How can a binder grip a helical surface where small alanines and an aromatic ring lie among charged side chains? Covering the nonpolar atoms is favorable, but any charge taken out of water needs a polar partner. That is the problem posed to a nanobody by this target, a DUF3562 domain-containing protein from Mycobacteriaceae. All structures and binding effects here are computed rather than measured, and could be mistaken.

Target sequence: MTGAKNNGRLTTVIALTEQQIIDQLTQRLADAHSDIEPALVAKVVYAQYARFEGLPIRDYVPLFVERNAAAELTKRTA

Starting nanobody: EVQLVESGGGVVQPGGSLRLSCAASGFIDDWPVSYWYRQAAGIERELIASITFNGGTRYVDSVKGRFTISRDNSENTMYLQMNSLRAEDTGLYYCAAIALERGTLSFTRYWGQGTLVTVSS

Co-folded model of the target and the binder:
């Protein structure tokens, strides 16, 4: 995982911001759960993401968010 | 355009209570998560509480049992009930939210301008 540390300035390289990574995993989950409204998929993802707000070590936040959201979405299958 | 507006700040004695409100203006389709932050003089802004669209709440240890976050989805408003206030709770209190504005496709983080809470005898 690469994030820029320099005075809060992001580099111009291909590294994604944390927000962009969350948006990408949201899209993957929406595609994988085509029977669920994409807006609900996004809400589930962002509710899981909120559990990590304010934590100092964030390298694995997207991994936990995706795993937890996927589990929750699977439980919602009709 | 969505704006968040805090209210309810003021001056209160130690042991007192205040209820902060955060109302969203504009048209919001979805509001999955909201937060309260505070900032004391000389300290970085800190998260103190969060609430999700399905009612899940989290608090930092320094406010657990004294503060309660809540939301009213029908009015696009969230609240922070602050009880048993202490001098160290003095600071500028900000609401924040991640929301989907009507007519857009991306969730965006919004911040309020802050409401001042002063706890002094």
């Amino acid at each position: 995982m690469t994030g820029a540390k320099n005075n809060g300035r992001l580099t111009t390289v291909i590294a994604l911001t944390e927000q962009q990574i969350i948006d990408q995993l949201t899209q993957r989950l929406a595609d994988a759960h085509s029977d669920i409204e994409p807006a609900l998929v996004a809400k589930v993802v962002y509710a899981q993401y909120a559990r990590f707000e304010g934590l100092p070590i964030r390298d694995y936040v997207p991994l936990f968010v995706e795993r937890n959201a996927a589990a929750e979405l699977t439980k919602r299958t009709a | 355009e969505v704006q968040l507006v805090e209210s309810g700040g003021g001056v209160v004695q130690p042991g007192g209570s205040l209820r902060l409100s955060c109302a969203a203006s504009g048209f919001i389709d979805d509001w999955p998560v909201s937060y309260w932050y505070r900032q004391a003089a000389g300290i970085e802004r800190e998260l103190i509480a969060s609430i999700t669209f399905n009612g899940g709440t989290r608090y930092v240890d320094s406010v657990k049992g004294r503060f309660t976050i809540s939301r009213d989805n029908s009015e696009n408003t969230m609240y922070l009930q602050m009880n048993s206030l202490r001098a160290e709770d003095t600071g500028l209190y900000y609401c924040a939210a991640i929301a989907l504005e009507r007519g857009t496709l991306s969730f965006t983080r919004y911040w309020g301008q802050g409401t001042l809470v002063t706890v002094s005898s």

Residues are numbered sequentially along each chain, without an antibody numbering scheme. Every replacement is in the binder, and each mutant is built from and compared with the running best.

## Mutant 1

Q: What does adding a charge to CDR2 with G56D do?

A: Predicted affinity is about the same, so the start remains the running best. Neither glycine nor aspartate keeps a target contact here. Elsewhere, binder Tyr37 and Leu47 gain packing, while binder Arg58 loses its hydrogen bond to the backbone of target Arg51.

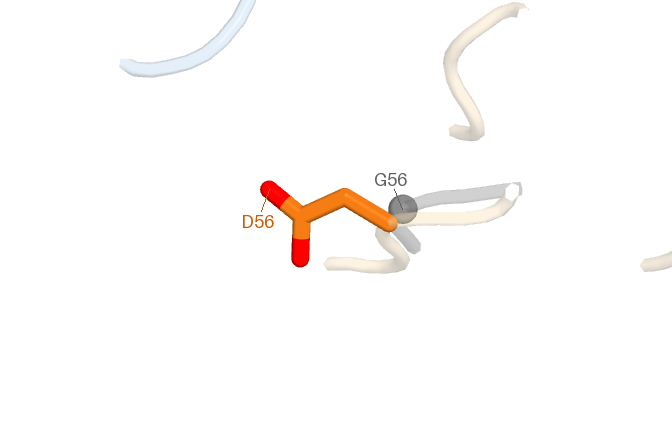
G56D, with no target residue near enough to draw; close-ups show old side chains in gray, new ones in orange and target residues in blue. These views use one predicted model apiece and draw its polar contacts as dashes; the text goes by what most predictions agree on, which may be fewer bonds.

## Mutant 2

Q: How do D30G, N54I and F107W fare together?

A: The mutant ranks far worse. Binder Asp30 had a salt bridge to target Lys43, binder Asn54 grazed target Glu72, and binder Phe107 lay against target Ala42 and Tyr46. Tryptophan may be too large there, but with no reliable pose and three replacements, the cause is uncertain.

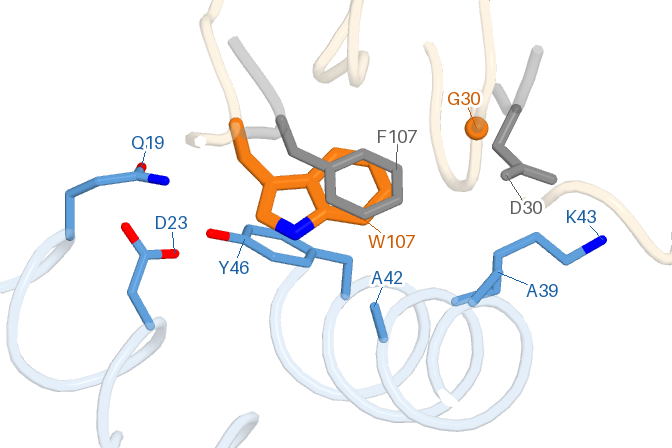
F107W and D30G overlaid on the earlier pose, with target residues including Ala42, Lys43 and Tyr46.

## Mutant 3

Q: What follows from P32V, Y35V and R109N?

A: They are expected to hurt greatly, and the binder cannot be placed with confidence. Binder Pro32 rested on target Lys43 and Tyr46, while binder Tyr35 and Arg109 gave target Glu53 a hydrogen bond and a salt bridge. Removing both of those partners from the carboxylate plausibly contributes.

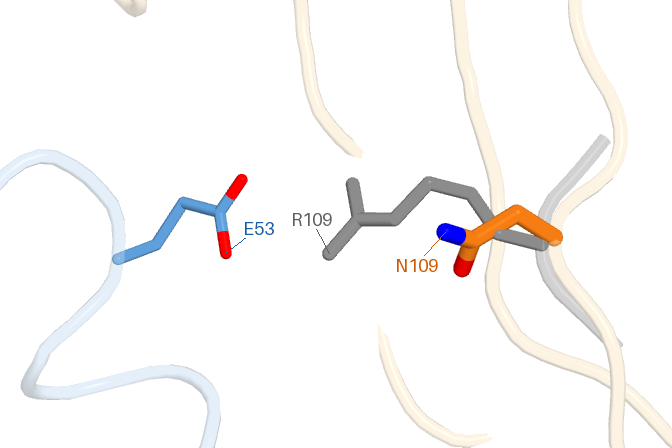
R109N overlaid on the earlier pose, beside target Glu53.

## Mutant 4

Q: Do Y35Q and T52V suit this surface?

A: Predicted affinity is much lower, and no dependable pose emerges. Glutamine can donate a hydrogen bond but may not reach target Glu53 as tyrosine did. Valine keeps the shape of binder Thr52, which touched target Ala47, but lacks its hydroxyl. Either replacement could be responsible.

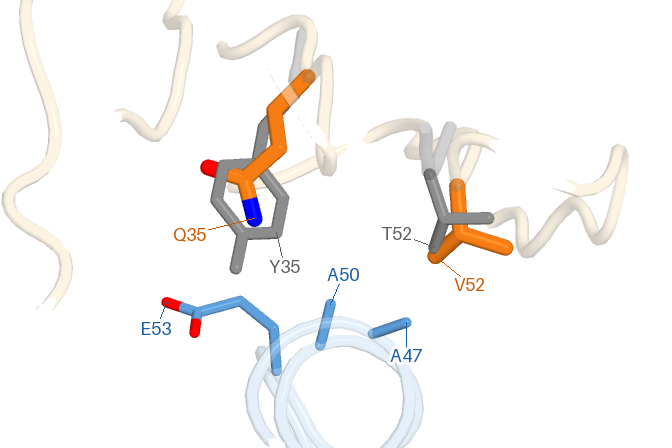
T52V and Y35Q with target Ala47, Ala50 and Glu53.

## Mutant 5

Q: What about S50G with R109V?

A: This is expected to be a far weaker binder, and its placement is uncertain. Binder Ser50 had no lasting target contact, whereas binder Arg109 paired with target Glu53. Losing that charge pair is a likely factor, though glycine could also loosen the binder's backbone.

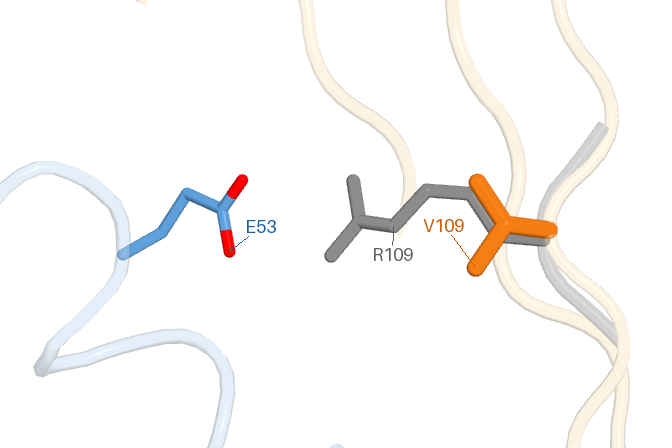
R109V superimposed on the earlier pose, with target Glu53.

## Mutant 6

Q: What happens with V33W alone?

A: It ranks far worse. Binder Val33, in CDR1, sat against target Ala50, and the tryptophan version yields no trustworthy pose. An alanine lets a binder come close to the helix backbone, so there is probably little room for a bulky indole.

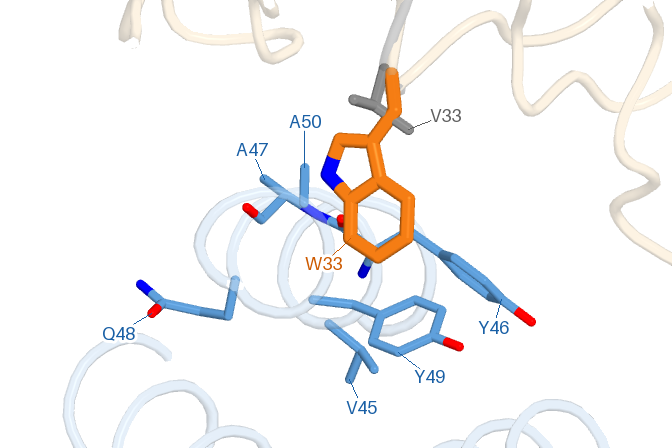
V33W superimposed on the earlier pose, with target Val45 through Ala50.

## Mutant 7

Q: How does the pair Y35H and R58Q compare?

A: Predicted affinity is lower, with the new contacts unresolved. Glutamine removes the like-charge pairing of binder Arg58 with target Arg51, but may also sacrifice their packing and backbone hydrogen bond. Histidine, being shorter than tyrosine, may serve target Glu53 less well.

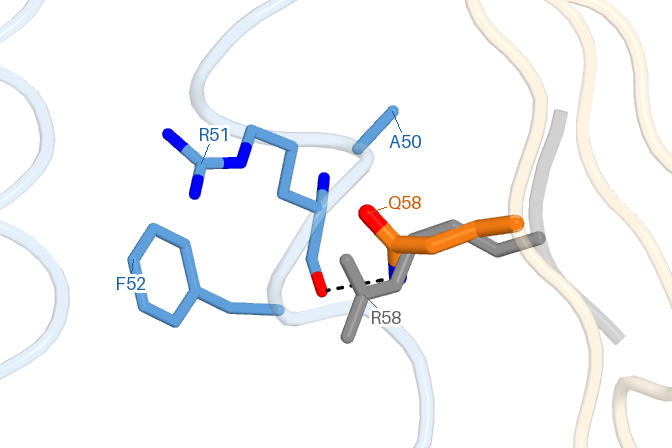
R58Q with target Ala50, Arg51 and Phe52.

## Mutant 8

Q: What comes of combining P32A, N54D and G56D?

A: The mutant ranks better and becomes the running best, carrying all three forward. Binder Ala32 keeps proline's contact with target Lys43 but not Tyr46, and binder Phe107 now also meets that lysine. Binder Asp54 lies near the like-charged target Glu72, binder Asp56 makes no steady contact, and binder Arg58 loses its hydrogen bond. These contacts do not clearly explain the gain.

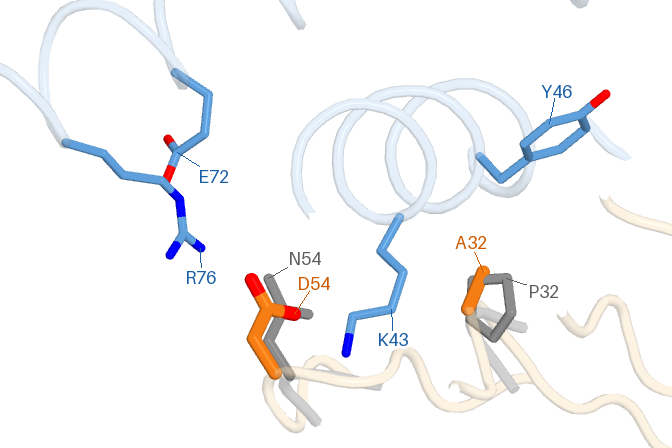
P32A and N54D with target Lys43, Tyr46, Glu72 and Arg76.

## Mutant 9

Q: What is the effect of Y35H, F53R and F107K?

A: They are expected to hurt badly, leaving no credible pose. Binder Phe53 covered target Leu40, Lys43, Val44 and Ala47, and binder Phe107 covered target Ala42, Lys43 and Tyr46. Positive charges probably fit poorly on nonpolar patches around a lysine. Binder Tyr35's packing on target Ala50 and Glu53 may suffer too.

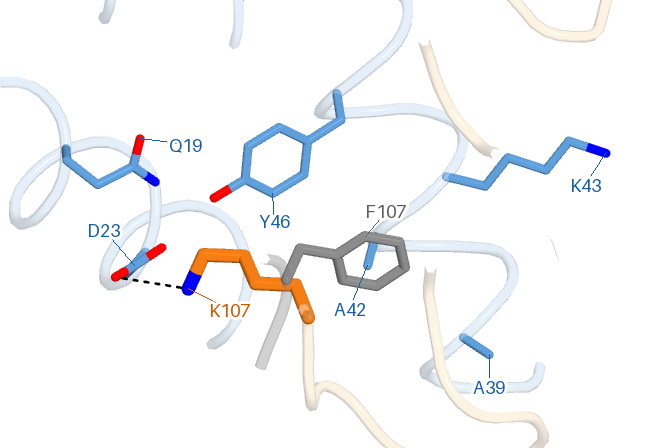
F107K with target residues including Ala42, Lys43 and Tyr46.

## Mutant 10

Q: Where do V33Y, R58W and I98V leave the design?

A: It is expected to be a weaker binder. Binder Tyr33 keeps target Ala50, reaches target Tyr46 and hydrogen-bonds to target Glu53, and binder Val98 still touches target Tyr46. However, binder Trp58 gives up target Arg51, and binder Tyr35 comes off target Ala50. New contacts evidently need not make up for those lost.

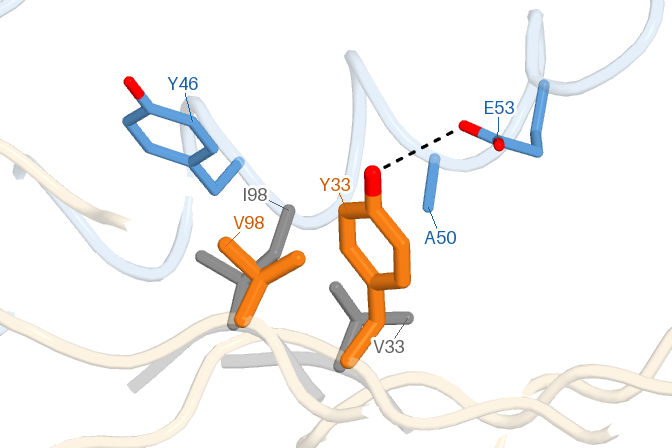
V33Y and I98V with target Tyr46, Ala50 and Glu53.

## Mutant 11

Q: Does D30S change anything?

A: The ranking is essentially unchanged, and the replacement is not kept. Serine trades the salt bridge and packing with target Lys43 for a hydrogen bond, while binder Asp56 gains a salt bridge to target Arg51. The original charge pair appears dispensable, or at least easily offset.

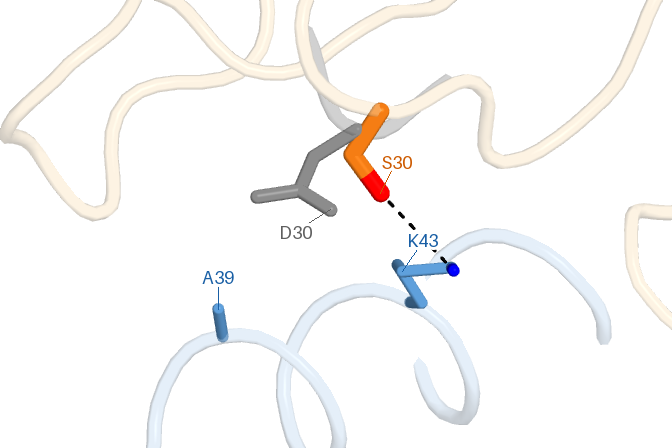
D30S with target Ala39 and Lys43.

## Mutant 12

Q: How does V33F fare?

A: It ranks worse. The ring adds target Ala47 to valine's contact with target Ala50, binder Leu100 reaches target Ala39, and binder Ser106 hydrogen-bonds to target Asp23. Those gains do not explain the decline, but all three aromatics tried at binder position 33 appear in poorer mutants, suggesting a size limit.

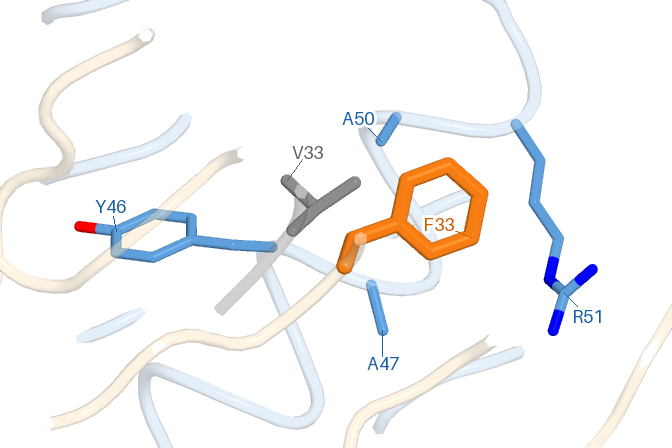
V33F with target Tyr46, Ala47, Ala50 and Arg51.

## Mutant 13

Q: What does W31I do in CDR1?

A: Predicted affinity is higher, and Ile31 joins the running best. Both tryptophan and isoleucine only brush target Lys43, so the contacts offer no explanation. An indirect effect on the loop's shape is possible.

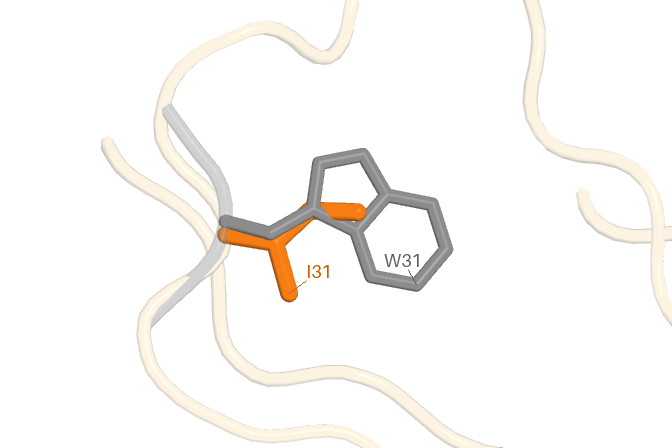
W31I, with no target residue close enough to show.

## Mutant 14

Q: And L105M in CDR3?

A: It is expected to make little difference, so leucine stays. Binder Leu105 leaned on target Gln27 and Pro38, whereas methionine holds no consistent contact. That packing seems to contribute little.

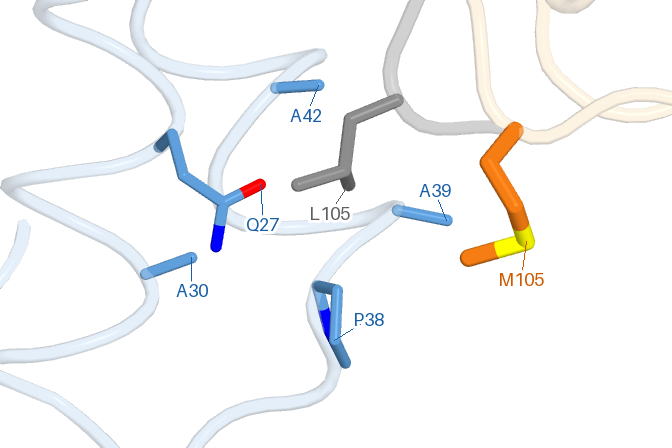
L105M with target residues including Gln27 and Pro38.

## Mutant 15

Q: What results from D30T with I98A?

A: The pair is expected to help, and both enter the running best. Binder Thr30 gives up the salt bridge to target Lys43, which now hydrogen-bonds to the backbone of binder Asp29. Binder Ala98 still touches target Tyr46, now joined by binder Ala32 and Val33, although binder Tyr35 loses its packing on target Glu53. Less bulk may let CDR1 settle closer, but neither replacement is tested alone.

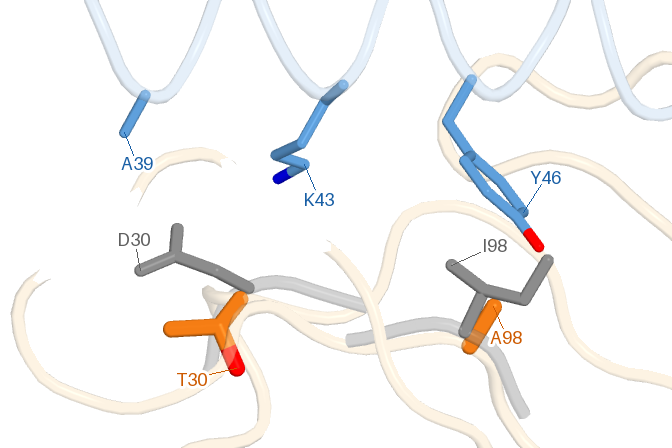
I98A and D30T with target Ala39, Lys43 and Tyr46.

## Mutant 16

Q: How do A32V, A98T and S106R compare?

A: The mutant ranks far worse. Binder Val32 and Thr98 keep the alanines' contacts, but binder Arg106 only skims target Asp23, where serine made a hydrogen bond. Binder Phe107 also leaves target Lys43, and binder Arg109 loses a hydrogen bond to target Tyr46. The branched side chains may disturb a snug fit, though the arginine could equally be responsible.

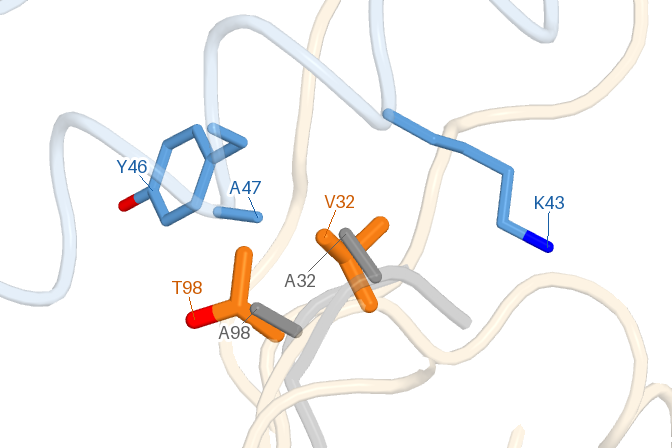
A32V and A98T with target Lys43, Tyr46 and Ala47.

## What the target wants

The overall best is mutant 15, which carries D30T, W31I, P32A, N54D, G56D and I98A. It ranks far better than the start, and its interface is predicted with confidence.

Final sequence: EVQLVESGGGVVQPGGSLRLSCAASGFIDTIAVSYWYRQAAGIERELIASITFDGDTRYVDSVKGRFTISRDNSENTMYLQMNSLRAEDTGLYYCAAAALERGTLSFTRYWGQGTLVTVSS

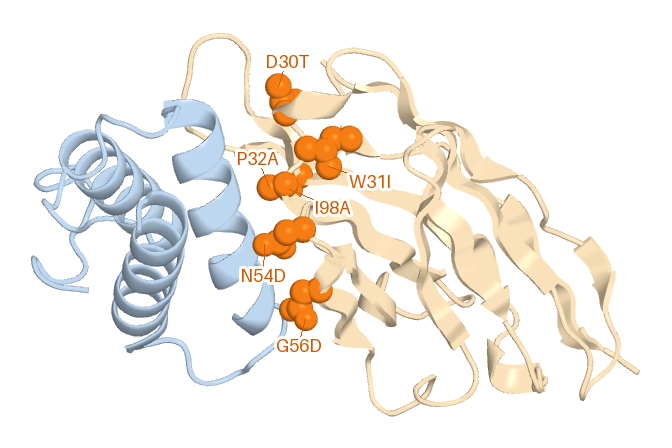
The final complex, with the target pale blue, the binder pale orange and side chains that differ from the start as orange spheres.

The predictions favor nonpolar cover for the target helix from Leu40 to Ala50. Binder Phe53 and Phe107 supply aromatic faces, while the small binder residues Ala32, Val33 and Ala98 gather around target Tyr46.

Around that patch, they favor matched polar groups. Binder Arg109 bridges to target Glu53 and hydrogen-bonds to target Tyr46, binder Ser106 meets target Asp23, and binder Asp54 pairs with target Arg76 despite the nearby target Glu72. On the binder, position 30 needs no negative charge, and position 31 does better with isoleucine than tryptophan.

The predictions argue against aromatics at binder position 33. Less directly, since the evidence comes from combined replacements, they also disfavor positive charges at binder positions 53 and 107, branching at 32 and 98, and the loss of binder Tyr35 or Arg109.